Nanobody Variants Against a Microbacteriaceae Helix-Turn-Helix Protein

The nanobody covers a largely hydrophobic helix face and part of the C-terminal region of its target, an HTH cro/C1-type domain-containing protein from Microbacteriaceae. All structures and binding changes here are computed, and none is measured in the lab.

Target: MQTNDSSQDGVILSIELLRIARGMTRKDLAEKLGKDQFWIGHRMNNRVMFKFHEIEAIAAAFGLTIEQFLAVPDAIPQPMQAVAS

Starting nanobody: QVQLVESGGGSVQAGGSLRLSCAASGSTLSTYLVGWFRQAPGKEREGVAALVPEADFAYYANSVKGRFTVSLDNAKNTVYLQMNSLKPEDTALYYCAALKLSLVGVVLNIEYQYWGQGTQVTVSA

Numbering runs sequentially along each chain, without an antibody numbering scheme. At the outset, the nanobody's CDR2 loop lies along target Asp9, Ile12, Leu13, Glu16 and Ile20, while CDR3 meets target Leu17, Ile20 and Met80. Every swap is in the nanobody, and each variant is compared with the baseline, the best design up to that point.

1. What does F57Y/Y59F/L101D do? Prediction: binding is reduced. In the baseline, CDR2's Phe57 rests on target Ile12 and Leu13 and its Tyr59 on target Asp9 and Leu13, while CDR3's Leu101 meets target Ile20. The variant has no reliable pose. Putting a charge beside that isoleucine may be costly, but the swaps are not tested separately.

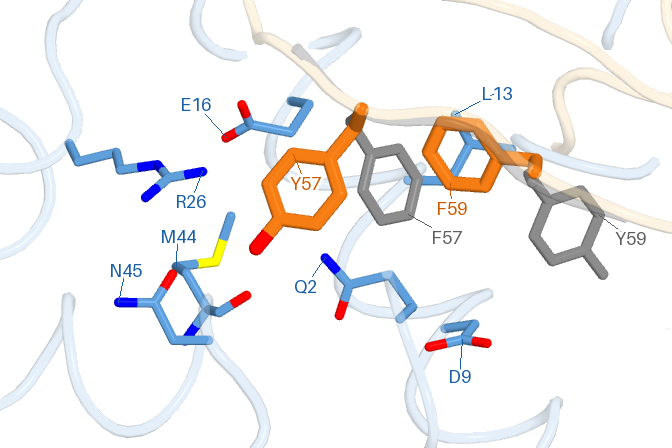
Y59F and F57Y laid onto the earlier pose near target Asp9, Leu13 and Glu16, with old side chains gray, new ones orange and target residues blue. These views use one predicted model apiece and draw its polar contacts as dashes; only those that persist from model to model count as bonds in the text.

2. How does L108W in CDR3 fare? Prediction: binding is essentially unchanged. Leu108 only grazes target Ala75, whereas the larger tryptophan lies against target Leu64 and Gln68. Nanobody Glu111 loses target Met80, so gain and loss may cancel. The baseline stays.

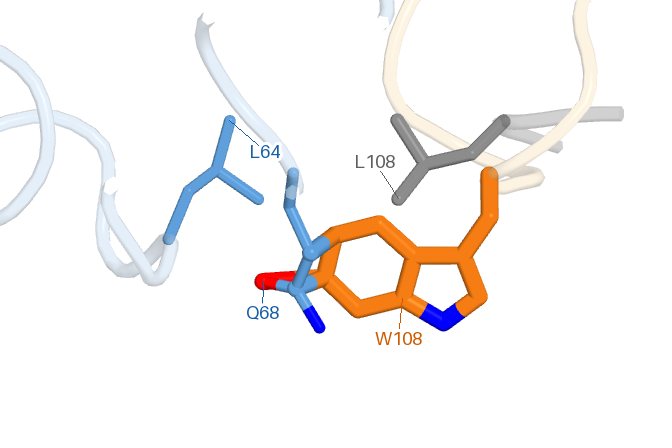
L108W with target Leu64 and Gln68.

3. What about V106T in CDR3? Prediction: binding is improved, and this becomes the baseline. Neither valine nor the similarly shaped, more polar threonine holds a steady target contact. Elsewhere, nanobody Tyr59 gains target Gly10 and Glu111 loses target Met80. The contacts offer no clear explanation.

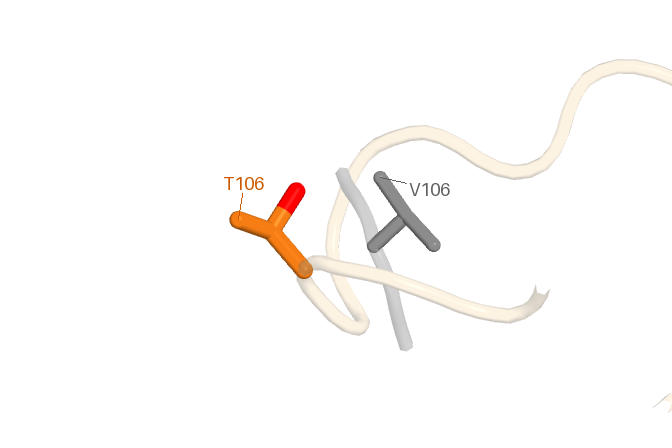
V106T, with no target residue close enough to draw.

4. What follows from E54Q in CDR2? Prediction: binding is sharply reduced. Glu54 lies against target Ile20, but with glutamine the complex cannot be placed with confidence. Removing a charge beside a hydrophobic residue might seem harmless, and the contacts do not explain the drop.

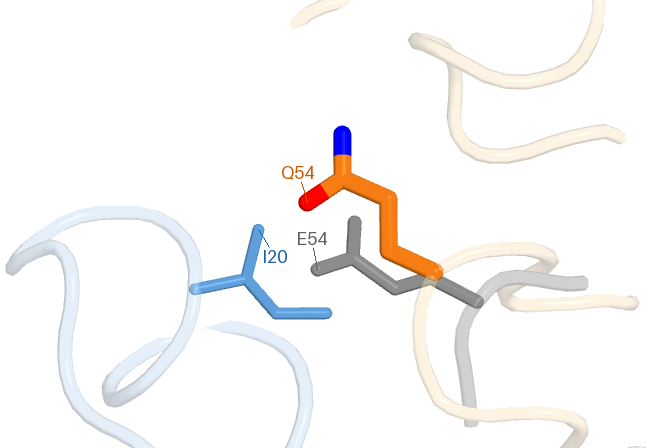
E54Q with target Ile20.

5. And E54Q/L99A/V107I? Prediction: the combination is favored by the calculation and becomes the baseline. Gln54 keeps the contact with target Ile20. In CDR3, position 99 has no steady partner before or after, and Ile107 brushes target Leu64 and Gln68 where valine sat on Val72.

The pose shifts: nanobody Val52 and Leu101 gain target Leu17, and framework Phe37 gains target Pro79, while nanobody Leu33 loses target Leu17 and Ile110 loses target Ile76. Since E54Q alone is disfavored, one or both CDR3 swaps presumably matter.

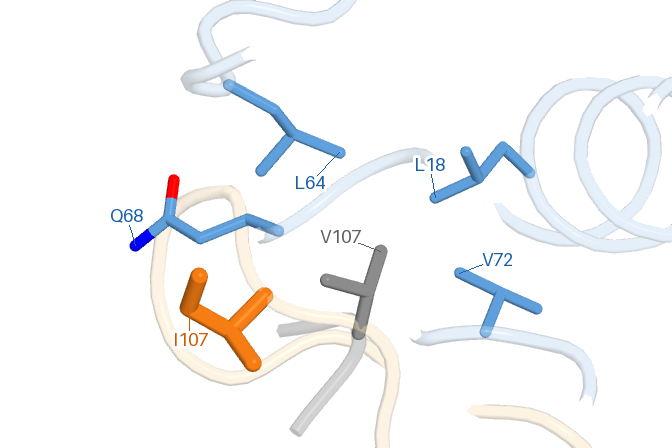
V107I with target Leu18, Leu64, Gln68 and Val72.

6. What is the effect of S102G in CDR3? Prediction: the calculation disfavors it. Serine has no lasting target contact, glycine just skims target Ala21, and nanobody Tyr59 loses target Gly10. Added loop flexibility may carry a cost in this setting.

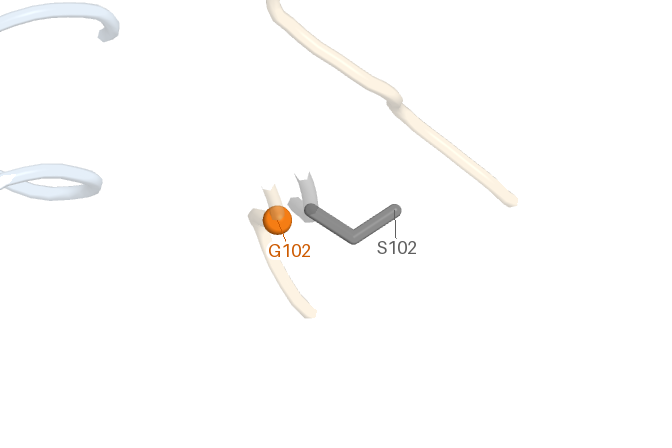
S102G, with no target residue within drawing range.

7. How does V52I/S102G/E111I compare? Prediction: binding is greatly improved, giving a new baseline. In CDR2, Val52 sits on target Leu17, whereas the larger isoleucine lightly touches target Leu13, Leu17, Ile20 and Ile76. In CDR3, Gly102 again skims target Ala21, and Ile111 gives up the glutamate's contact with target Met80.

The pose moves again, and nanobody Tyr59 leaves target Asp9, Gly10 and Leu13. Nanobody Leu51 and Asp56 now meet target Met1, and Asp56 forms a backbone-to-backbone hydrogen bond with target Gln2. This hold on the target's N-terminus may explain the gain, though no single swap can be credited.

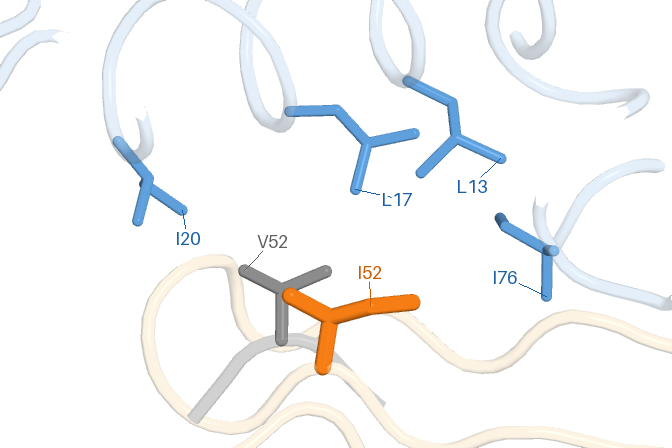
V52I with target Leu13, Leu17, Ile20 and Ile76.

8. What if Q54E/G102S/I111E restores those starting residues? Prediction: binding is strongly reduced. The swapped positions look much as before: 54 on target Ile20, 102 just touching target Ala21, and 111 without a steady partner. Nanobody Ile52 settles onto target Leu17, but Leu51 and Asp56 lose their hold on the target's N-terminus. This supports the importance of that hold and suggests that Ile52 alone does not secure it.

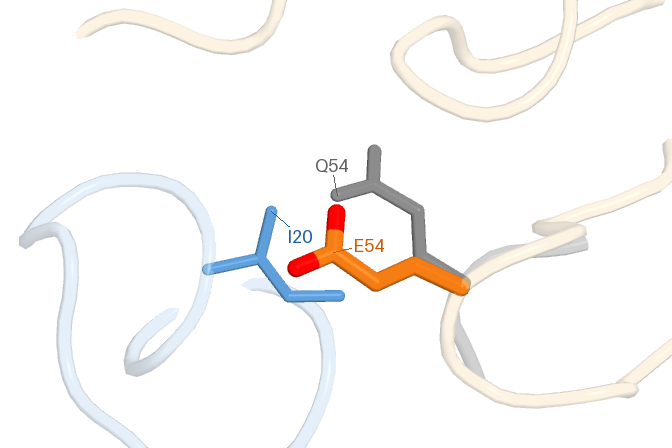
Q54E with target Ile20.

9. What comes of L101F/L103S/T106N in CDR3? Prediction: the calculation heavily disfavors it. Phe101 covers target Leu17, Ile20 and Ala21, as leucine does. Asn106 keeps the threonine's contact with target Gly63 and its hydrogen bonds to target Arg22 and the Gly63 backbone. The visible loss is at 103, where leucine lies against target Ala21 and Arg22 but the small, polar serine only grazes Arg22. That lost packing is a plausible cause, although it is not isolated.

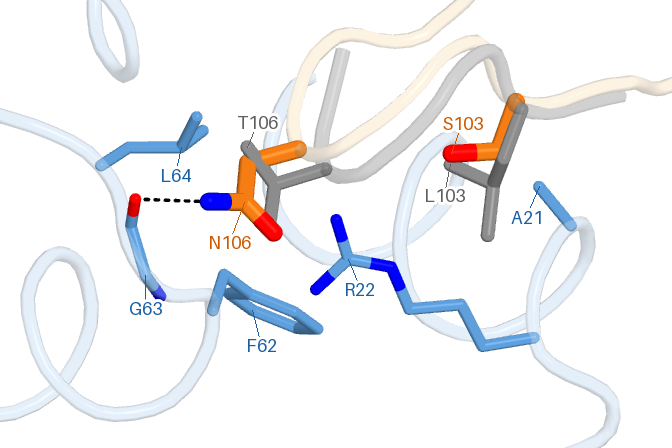
T106N and L103S with target Ala21, Arg22, Phe62, Gly63 and Leu64.

10. Where does Q54N/A58Y/L108Y lead? Prediction: binding is greatly reduced. In the baseline's CDR2, Gln54 reaches target Ile20, and Ala58 touches target Met1 while pairing its backbone with target Gln2. CDR3's Leu108 now sits on target Leu17 and Val72. No dependable pose emerges for the variant. Asparagine may fall short, or the tyrosines may crowd their sites; tryptophan's tolerance at 108 belongs to an earlier pose.

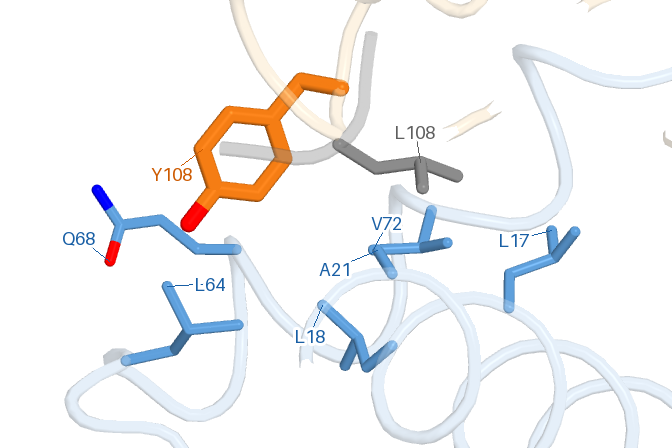
L108Y with target Leu17, Leu18, Ala21, Leu64, Gln68 and Val72.

11. What happens with Q54W/F57L/L108I? Prediction: it is strongly disfavored by the calculation. Baseline Phe57 nestles among target Gln2, Thr3, Asn4, Asp9, Ile12 and Leu13, a site that leucine may fill less well. Tryptophan adds bulk beside target Ile20, and isoleucine changes the branching against target Leu17 and Val72. With the variant's placement uncertain, these explanations remain guesses.

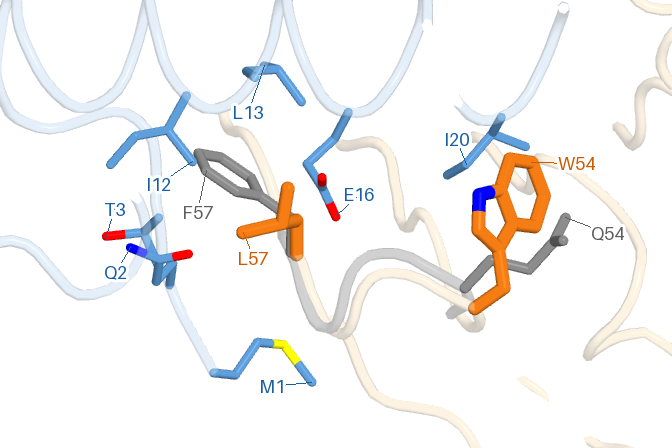
F57L and Q54W laid onto the earlier pose near target Met1, Gln2, Ile12, Leu13 and Ile20.

12. How about F57Y/A58V/Y59E, all in CDR2? Prediction: binding is much reduced. Baseline Tyr59 spans target Asn4, Ile76 and Pro77, and glutamate replaces its ring with a charge. The other swaps add a hydroxyl near target Ile12 and Leu13 and a branched side chain where the backbone pairs with target Gln2. Any of these could contribute to the lack of a trustworthy pose.

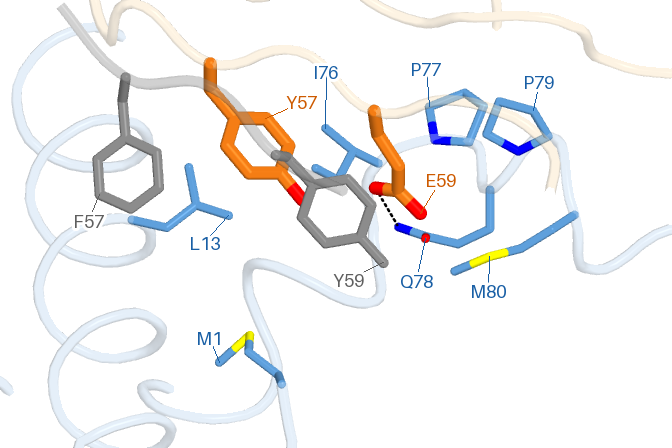
F57Y and Y59E with target Met1, Leu13, Ile76, Pro77 and Pro79.

13. What does F57N/Y59H/I110Y bring? Prediction: a large reduction in binding. Both CDR2 rings give way to smaller, more polar groups, which probably cover target Ile12, Leu13 and Ile76 less well. In CDR3, a bulky tyrosine replaces the isoleucine resting on target Ala75 and Ile76. The new contacts cannot be read because the pose is unreliable.

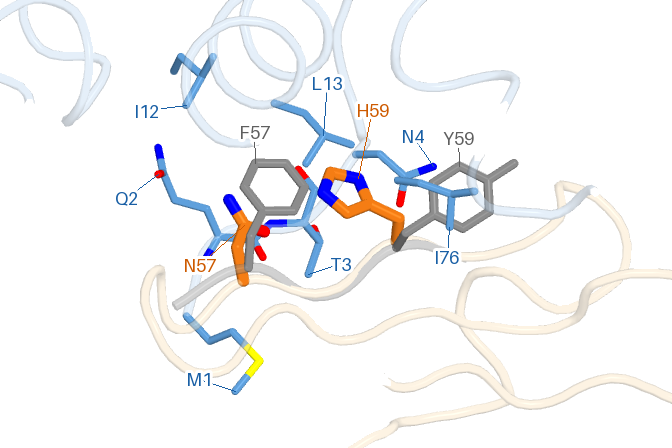
F57N and Y59H laid onto the earlier pose near target Gln2, Asn4, Ile12, Leu13 and Ile76.

14. And Y59H/L108H/I110Y? Prediction: the calculation disfavors it by a wide margin. Phe57 is retained, yet no convincing pose appears. Histidine at 108 brings polarity to the leucine's site on target Leu17 and Val72, and the other swaps alter side chains that meet target Ile76. Together they may disrupt this hydrophobic patch.

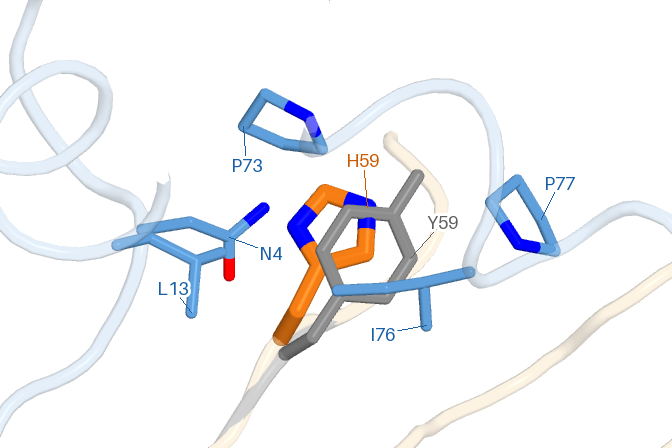
Y59H laid onto the earlier pose near target Asn4, Leu13, Pro73, Ile76 and Pro77.

15. What is the result of F57Y/L101D/Y112H? Prediction: binding is sharply reduced. In the baseline's CDR3, Leu101 covers target Leu17, Ile20 and Ala21, and Tyr112 hydrogen-bonds to the backbone of target Ile76. Aspartate suits that nonpolar surface poorly, and the shorter histidine may miss the bond. The variant's pose is unresolved, and F57Y, near target Ile12 and Leu13, could share the responsibility.

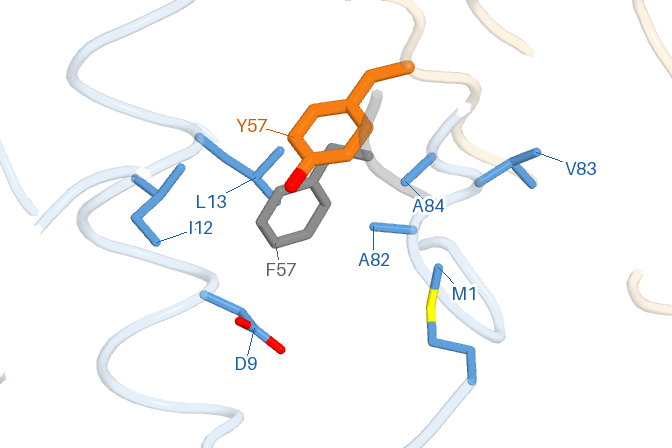
F57Y with target Met1, Asp9, Ile12 and Leu13.

16. How does A55R/Y59Q/L108Y do? Prediction: it is heavily disfavored. CDR2's Ala55 sits against target Glu16, so arginine could in principle form a salt bridge, but it may not fit. Glutamine removes the ring beside target Ile76 and Pro77, and tyrosine adds bulk at target Leu17 and Val72. Without a credible pose, these effects cannot be untangled.

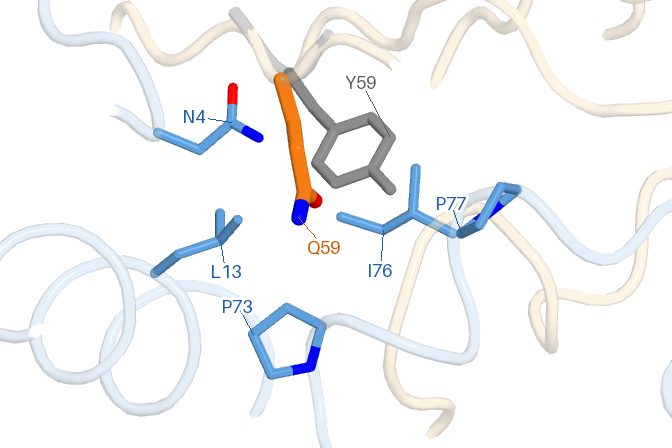
Y59Q laid onto the earlier pose near target Asn4, Leu13, Pro73, Ile76 and Pro77.

17. What does I110P do in CDR3? Prediction: binding is greatly reduced. Isoleucine lies on target Ala75 and Ile76, while the proline variant finds no dependable placement. Proline shortens the hydrophobic reach, removes a backbone NH and constrains the loop, so either packing or loop shape may suffer.

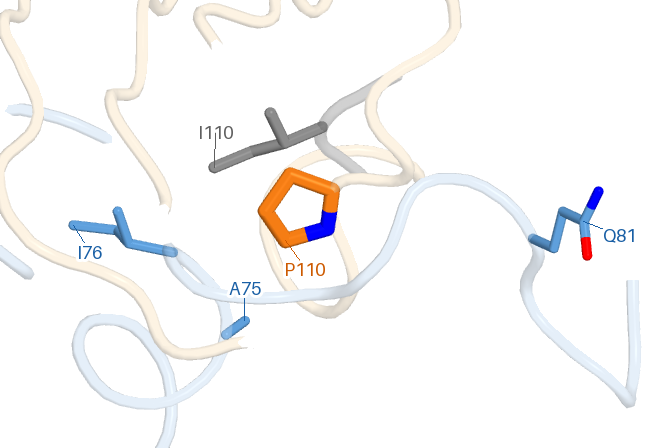
I110P with target Ala75, Ile76 and Gln81.

18. What about N109S in CDR3? Prediction: binding is about the same. Asparagine brushes target Gln81, and serine brushes target Ala82. This position seems peripheral enough to accept either small polar residue, and the baseline stays.

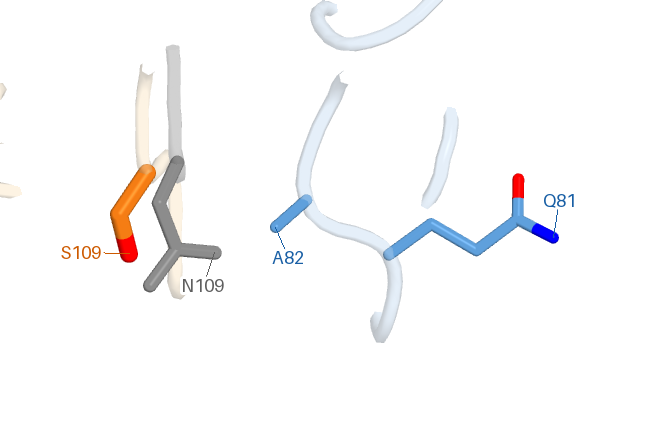
N109S with target Gln81 and Ala82.

The best design overall is variant 7, which carries V52I/E54Q/L99A/S102G/V106T/V107I/E111I. Its predicted binding is greatly improved over the start, and its modelled interface is confident.

Final nanobody: QVQLVESGGGSVQAGGSLRLSCAASGSTLSTYLVGWFRQAPGKEREGVAALIPQADFAYYANSVKGRFTVSLDNAKNTVYLQMNSLKPEDTALYYCAAAKLGLVGTILNIIYQYWGQGTQVTVSA

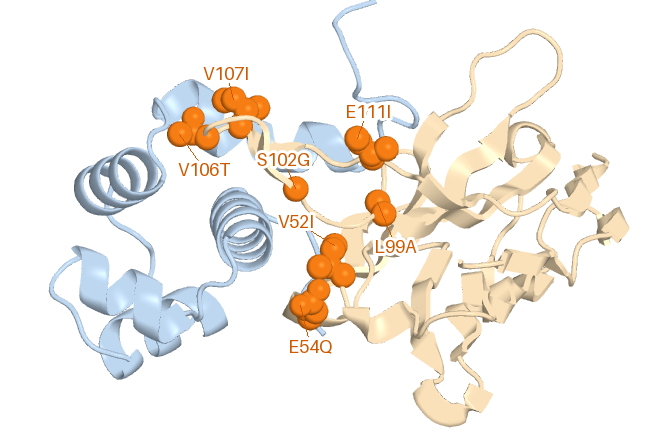
The final complex, with the target pale blue, the nanobody pale orange and side chains that differ from the start as orange spheres.

What does this target want from a binder? The predictions favor hydrophobic coverage of its helical surfaces: nanobody Phe57 on target Ile12 and Leu13, leucines at 101, 103 and 108 across target Leu17, Ile20, Ala21, Arg22 and Val72, and Ile110 on target Ala75 and Ile76. Nanobody Tyr59, Phe37 and Trp115 add aromatic contacts along the target stretch from Ile76 to Pro79.

Hydrogen bonds involving backbone atoms complete the favored pose. Nanobody Asp56 and Ala58 pair with target Gln2, Thr106 bonds to target Arg22 and Gly63, and Tyr112 to target Ile76. The calculation also prefers Gln54, Gly102 and Ile111 as a set, even though E54Q and S102G are each disfavored alone on earlier baselines.

The predictions argue against proline at nanobody position 110 and against losing the hold on the target's N-terminus. They also discourage replacing the rings at 57 and 59, putting polar groups at 101, 103 or 108, and enlarging Ala55 or Ala58, though that evidence comes only from combined swaps. Peripheral position 109 appears to leave more freedom.